Interviewer: How can an antibody grip a largely helical surface where acidic and basic side chains sit among hydrophobic ones? The target is a stress-response A/B barrel domain-containing protein.

Target sequence: MIRHIVPFRLKHGKGTPEEAGFLAALAKLAEIPGVLNLQVLPQISRKNDFDYGVSMEFASNADYQAYNDHPDHVAFVQGRWLPEVAAFLEIDFILDWGVADTAQPVTINPEG

Starting antibody Fv: VH: DVQLQESGPGLVKPSQSLSLTCTVTGYSITDVNLQNWIRQFPGNKLEWMGYISSSGRTAYNPSLKSRISITRDTSKNQFFLQLNSVTTEDTATYYCAITIGAYEYWGQGTLVTVSA VL: DIVLTQSPTIMSVSPGEKVTLTCSASSSVKFNILYWYQQKPGSSPKVWIYSTSNLASGVPARFSGSGSGTSYSLTISSMEAEDAASYFCLQLSGGSYTFGGGTKLELK

Folding the sequences together gives this model.
Amino acid sequence: MIRHIVPFRLKHGKGTPEEAGFLAALAKLAEIPGVLNLQVLPQISRKNDFDYGVSMEFASNADYQAYNDHPDHVAFVQGRWLPEVAAFLEIDFILDWGVADTAQPVTINPEG
Amino acid sequence: DVQLQESGPGLVKPSQSLSLTCTVTGYSITDVNLQNWIRQFPGNKLEWMGYISSSGRTAYNPSLKSRISITRDTSKNQFFLQLNSVTTEDTATYYCAITIGAYEYWGQGTLVTVSA
Amino acid sequence: DIVLTQSPTIMSVSPGEKVTLTCSASSSVKFNILYWYQQKPGSSPKVWIYSTSNLASGVPARFSGSGSGTSYSLTISSMEAEDAASYFCLQLSGGSYTFGGGTKLELK
């Protein structure tokens, strides 16, 4: 199980029709097969400059790769994401990882 | 400066294959989002033919899907069009185009005539 | 497949007049993604408006774009001689990109 999280900031001003249109279009990615629990949410931490985040989950890496290559995802990235997003960070987690099962240190990147 | 240059034969006989090369300078094609082929017919109608993405995935216009192949050679910074079984209706100016973020770059186009 | 229809094929406009070019889609354009291209004779097409309402770099402020669903438009608030060109709309739908037939805009 993979959780895919992308905090982002738009080029559009807050409260504009352009912002609302982008967020509505982003929410439609939930219709792509294999996308689970898609949420578009405001970002409220004062420790970064992102305004929103999108999160979704995939049952497998194969489902995640199918999403990346899906024609609707490619079209959305090309026609909406790249032109309208000013900044973003891609954060992917493995959900079924057990902390007690590994001796690996967890490193938090203070930049991201 | 990002520049695109189409190259290939300007005359192709019916039933043969059309092969074109797009040479990109000033930017690596491994870093672009989409590498596209577009053609413009003598009546000025534009047709998107297909693309190859940064990951090497292709998408083709359904009207061409049985005849078209788009490939690339990242070591030469080139991508290619092959269109099989051409007819006189494939006579057009062929453009290559790439996208880098919100910017789109086109070649100047090359005329390909299909004639017996 | 979505068919984009642009009418009229040729439009003649006097300097200073308002121009509205239309692009009609046979079904709703996915994600509201509609591009406009300008093409002058002897040149390749150039992106003029991306994602329905966003002007490409260097496009004069007299241009604007709008629309949703099946109906889209490009507007020039006051026609200038340099605006005479062919204009094409493009939609992006599921990896299948479709151009309209174009409108040739002429200075009267």

Designer: It has to cover the hydrophobic groups while giving the polar ones partners. Every structure and binding effect here is computed from a model's prediction of the interface, not measured. Antibody residues carry VH or VL, numbered sequentially along each chain; the others are the target's.

Interviewer: Take VL Leu92Tyr, in CDR-L3. The leucine only grazes Ala75, Gln78 and Gly79.

Designer: This mutant scores above the start and becomes the reference. The tyrosine rests against Pro71, Asp72 and Ala75, with hydrogen bonds to Asp72 and the backbone of Pro71 and Asp72. Its reach and hydroxyl probably anchor a loosely held spot.

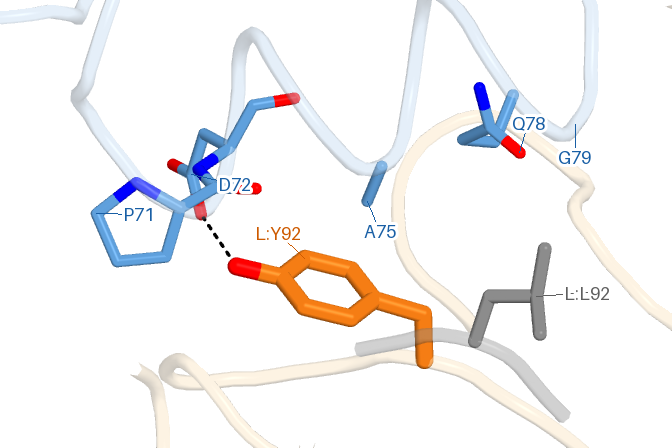
VL Leu92Tyr beside Pro71, Asp72 and Ala75, with the old side chain gray, the new one orange and target residues blue. The close-ups each come from a single predicted structure, whose polar contacts are dashed; the description keeps to bonds found in a majority of the models.

Interviewer: What about VL Phe31Ile? That CDR-L1 ring lies against Ala25, Lys28, Leu29, Asp72 and Phe76, and its backbone bonds to Arg80.

Designer: Computed binding goes down sharply, and no reliable pose emerges. A short, branched side chain presumably cannot fill the ring's space.

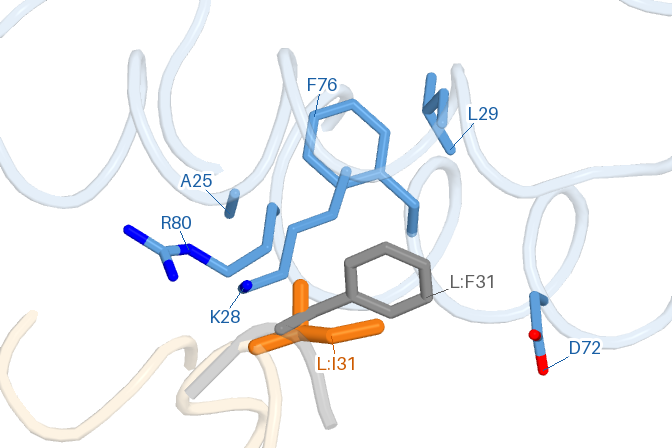
VL Phe31Ile with Ala25, Lys28, Leu29, Asp72, Phe76 and Arg80.

Interviewer: And VH Gly101Val with VL Lys30His? The CDR-H3 glycine brushes Gln78 and Leu82; the lysine forms salt bridges with Glu31 and Asp72.

Designer: The pair scores far below the reference, with its placement uncertain. Losing the positive charge could hurt, as could crowding by valine; I cannot separate them.

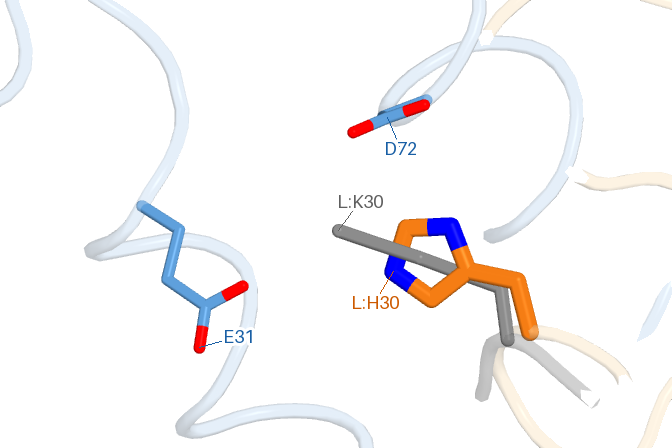
VL Lys30His with Glu31 and Asp72.

Interviewer: Suppose that lightly touching glycine changes alone, as VH Gly101Ser?

Designer: Computed binding is essentially unchanged, so the reference stays. Serine skims the same Gln78 and Leu82, apparently fitting without adding anything.

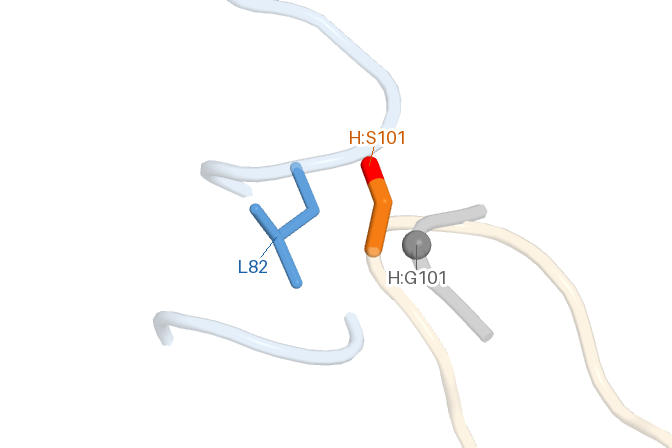
VH Gly101Ser near Leu82.

Interviewer: Consider VH Ala59Gly with VL Tyr92Leu. The alanine has no lasting contact, while the tyrosine holds Pro71, Asp72 and Ala75.

Designer: This mutant is predicted to bind more weakly. The glycine makes no lasting contact either, and leucine leans on Gln78 without the tyrosine's hydrogen bonds. That fits the earlier single replacement at VL 92, though the glycine may contribute.

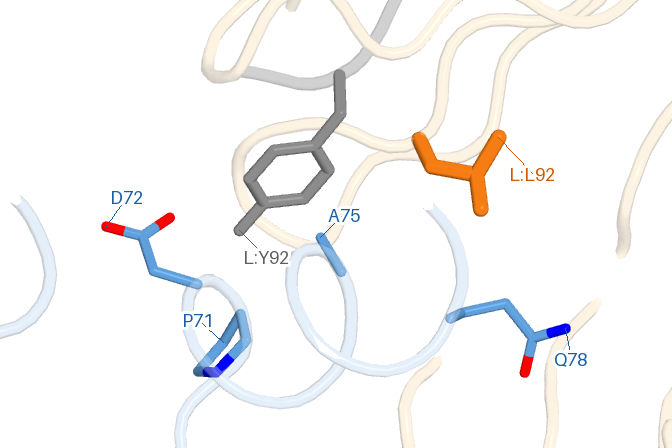
VL Tyr92Leu with Pro71, Asp72, Ala75 and Gln78.

Interviewer: How does VH Gly101Asn fare with VL Phe31Ile? The glycine is near Gln78 and Leu82, the ring against Leu29, Phe76 and their neighbors.

Designer: It scores far below the reference and has no dependable pose. The isoleucine does that alone, so we learn little about asparagine.

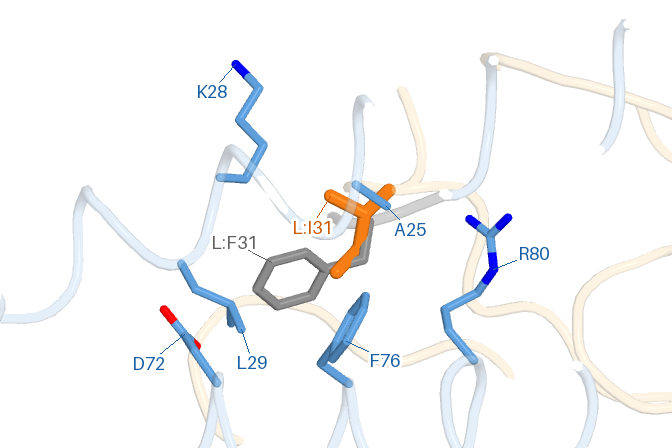
VL Phe31Ile among Ala25, Lys28, Leu29, Asp72, Phe76 and Arg80.

Interviewer: What of VL Tyr50Ile, a framework position resting on Pro83?

Designer: Computed binding goes up, making this the reference. Isoleucine sits on the same proline, so the contacts do not explain the gain.

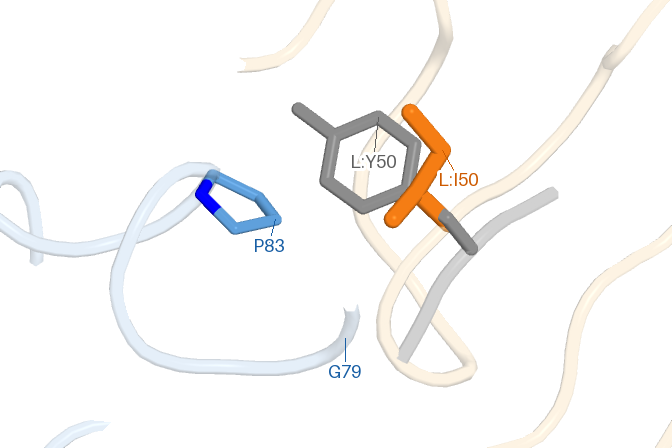
VL Tyr50Ile with Gly79 and Pro83.

Interviewer: Then VL Tyr92Ala, replacing the side chain that holds Pro71, Asp72 and Ala75?

Designer: It is predicted to bind much more weakly. Alanine scarcely reaches Ala75, and VL Lys30 loses its salt bridge to Glu31. A methyl group seems too small to supply the tyrosine's packing, and it cannot hydrogen-bond.

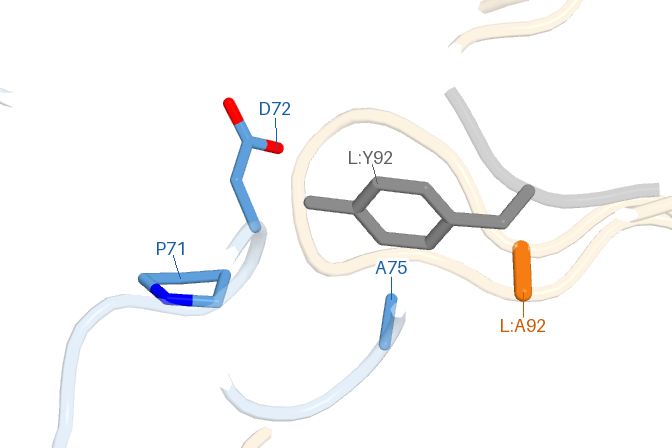
VL Tyr92Ala with Pro71, Asp72 and Ala75.

Interviewer: And VL Tyr92Phe at that same spot, with VH Leu34Phe? This CDR-H1 leucine touches Val74 and Gln78.

Designer: Together they score below the reference. VL Phe92 lies on Ala75, Gln78 and Gly79 without the tyrosine's hydrogen bonds. VH Phe34 keeps Gln78 but loses Val74, and VH Thr99 no longer bonds to Gln78. The hydroxyl may matter, but either replacement could be responsible.

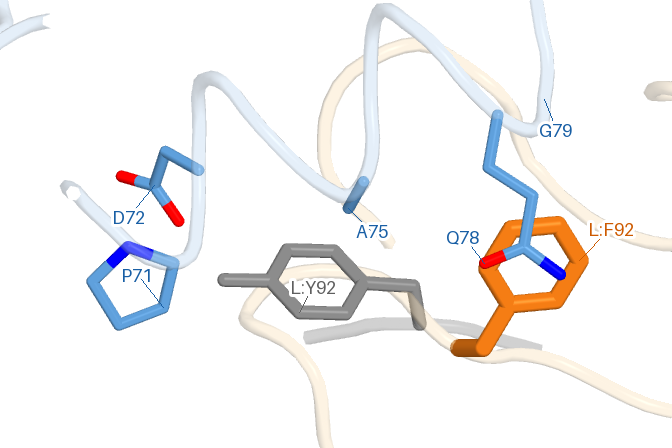
VL Tyr92Phe with Pro71, Asp72, Ala75, Gln78 and Gly79.

Interviewer: What happens with VL Ser53Ile and VL Tyr97Thr? The serine has no persistent contact, and the tyrosine just brushes Ala75.

Designer: Computed binding goes down steeply, and the model cannot place the antibody with confidence. Such sparse contacts do not explain it; perhaps one of these residues supports the loops.

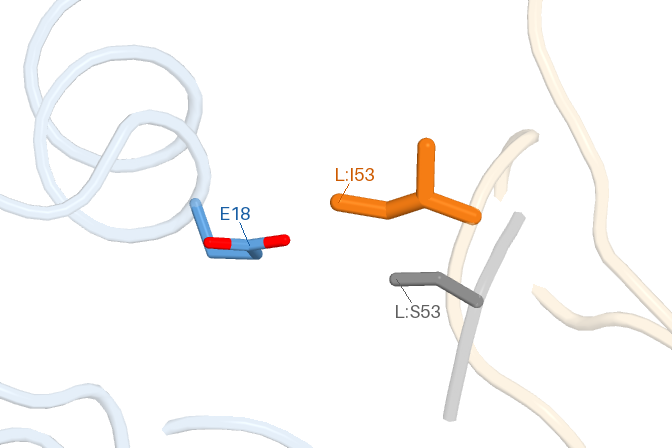
VL Ser53Ile with Glu18.

Interviewer: Take VL Phe31Lys with VL Gly95Met. The ring sits against Leu29, Phe76 and their neighbors; the glycine grazes Pro71.

Designer: This mutant scores far below the reference, again without a trustworthy pose. A charge may suit that partly hydrophobic pocket poorly, though methionine could also disturb CDR-L3.

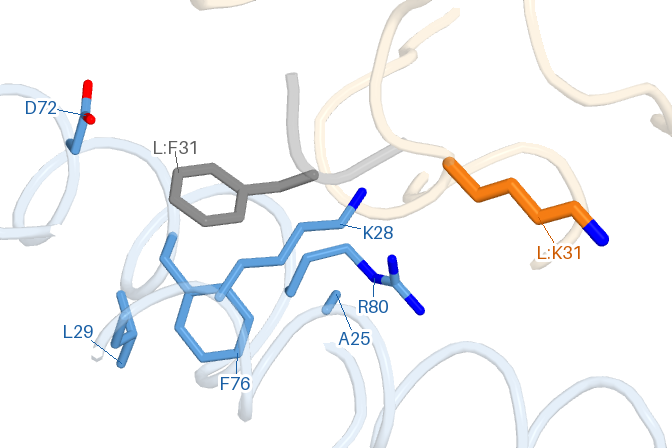
VL Phe31Lys, laid onto the earlier design's pose, with Ala25, Lys28, Leu29, Asp72, Phe76 and Arg80.

Interviewer: How about VH Arg57Asp with VL Ser51Asn? The arginine lies against Asp69. The serine touches Glu84 and hydrogen-bonds to it and to the Gly79 backbone.

Designer: The pair is predicted to bind far more weakly. VH Asp57 puts a negative charge beside Asp69, making repulsion a plausible cause. VL Asn51 bonds to Arg80 and Glu84 but loses the Gly79 hydrogen bond, which may also cost something.

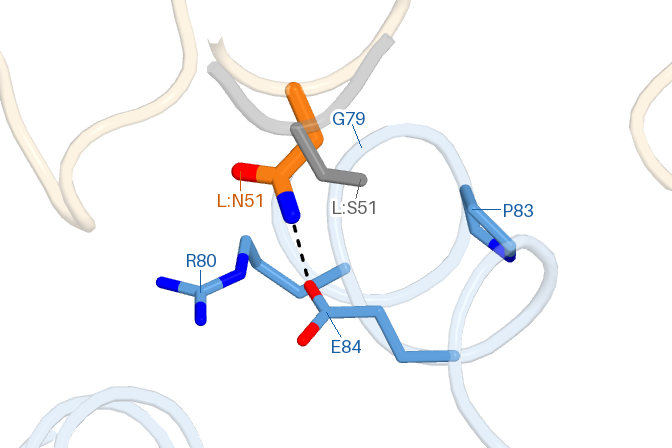
VL Ser51Asn with Gly79, Arg80, Pro83 and Glu84.

Interviewer: And VH Ser55Arg with VH Arg57Ile, in CDR-H2? The serine hydrogen-bonds to Asp69, which the arginine rests against.

Designer: They score above the reference and take its place. VH Arg55 forms a salt bridge with Asp69 and a hydrogen bond to Gln65, while VH Ile57 keeps the packing on Asp69. The positive charge looks better placed, although neither replacement appears alone.

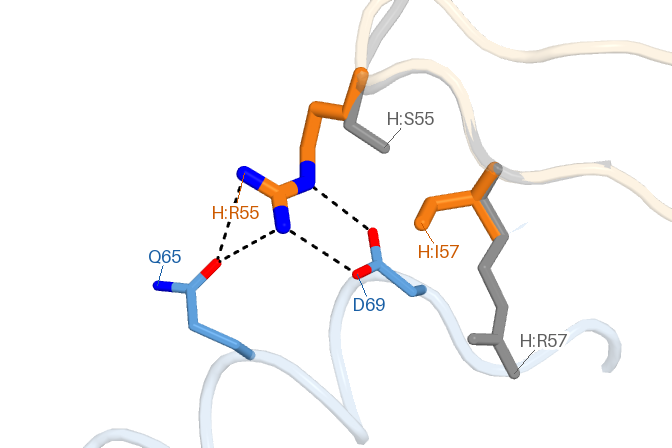
VH Ser55Arg and VH Arg57Ile with Gln65 and Asp69.

Interviewer: Consider VL Asn32Leu with VL Ser51Asp. The asparagine skims Arg80; the serine bonds to Glu84 and the Gly79 backbone.

Designer: Computed binding goes down a long way. Leucine still hardly meets Arg80, while aspartate loses both hydrogen bonds and presses against Glu84. I suspect like-charge repulsion, without clearing the leucine.

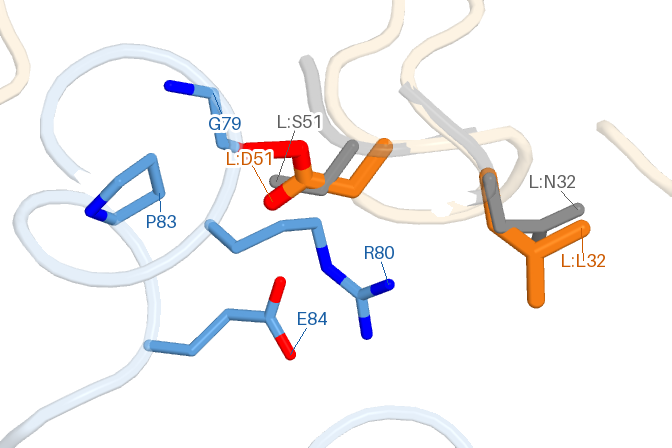
VL Ser51Asp and VL Asn32Leu with Gly79, Arg80, Pro83 and Glu84.

Interviewer: What about VH Tyr103Asp with VL Phe31Tyr? The VH tyrosine has no steady partner; the phenylalanine touches Ala25, Lys28, Leu29, Asp72 and Phe76.

Designer: This mutant is predicted to bind more tightly and becomes the reference. VL Tyr31 keeps most of the packing and the backbone bond to Arg80, and adds a hydrogen bond to Asp72. VL Lys30 gives up its Asp72 salt bridge and engages Lys28. A ring bearing a hydroxyl plausibly suits this mixed pocket, but VH Asp103, also without a steady partner, could help indirectly.

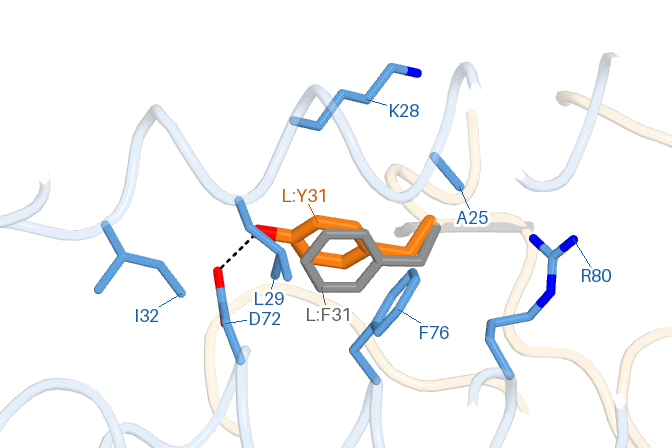
VL Phe31Tyr with Lys28, Leu29, Asp72, Phe76 and Arg80.

Interviewer: And VH Leu34Arg with VH Thr99Leu? The leucine touches Val74 and Gln78, and the threonine hydrogen-bonds to Gln78.

Designer: They score far below the reference. Arginine touches the same residues, while the new leucine meets Gln78 without a hydrogen bond. That loss, or a charge beside Val74, may be the cause.

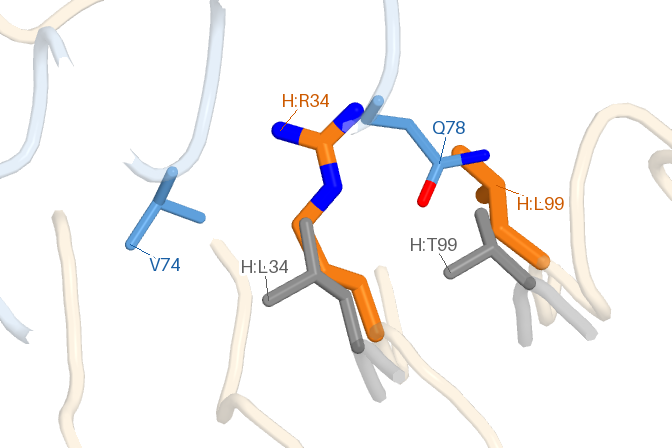
VH Leu34Arg and VH Thr99Leu with Val74 and Gln78.

Interviewer: Which design comes out best overall?

Designer: The one carrying VH Ser55Arg, Arg57Ile and Tyr103Asp with VL Phe31Tyr, Tyr50Ile and Leu92Tyr. It scores far above the start, and its interface is confidently modelled.

Final sequences: VH: DVQLQESGPGLVKPSQSLSLTCTVTGYSITDVNLQNWIRQFPGNKLEWMGYISSRGITAYNPSLKSRISITRDTSKNQFFLQLNSVTTEDTATYYCAITIGADEYWGQGTLVTVSA VL: DIVLTQSPTIMSVSPGEKVTLTCSASSSVKYNILYWYQQKPGSSPKVWIISTSNLASGVPARFSGSGSGTSYSLTISSMEAEDAASYFCLQYSGGSYTFGGGTKLELK

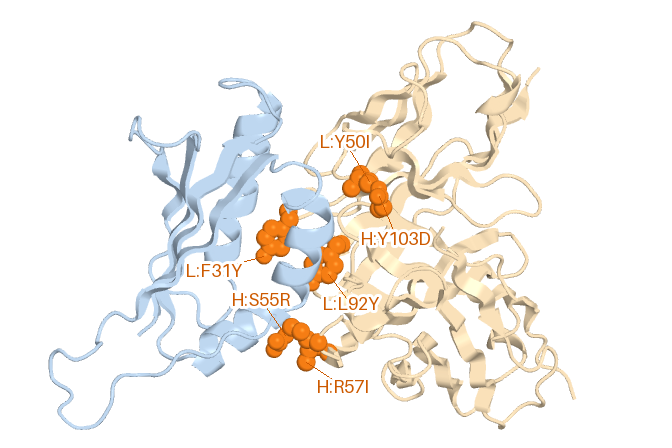
The whole final complex, target pale blue and antibody pale orange, with side chains that differ from the start as orange spheres.

Interviewer: So what does this target want from a binder?

Designer: The predictions favor an aromatic ring at VL 31, against Leu29 and Phe76, and tyrosine at VL 92, against Pro71 and Ala75. In the best design, both positions hydrogen-bond to Asp72. The favored arrangement also sets positive charges opposite acids, with VH Arg55 at Asp69 and VL Lys30 at Glu31. It has aliphatic side chains at VL 50, on Pro83, and VH 34, on Val74, and small hydroxyl-bearing ones at VL 51 and VH 99, bonding to Glu84 and Gln78.

They disfavor losing the ring at VL 31 or shrinking VL 92. On evidence from paired replacements, they also argue against putting acids beside Asp69 or Glu84 and against giving up the threonine's hydrogen bond to Gln78.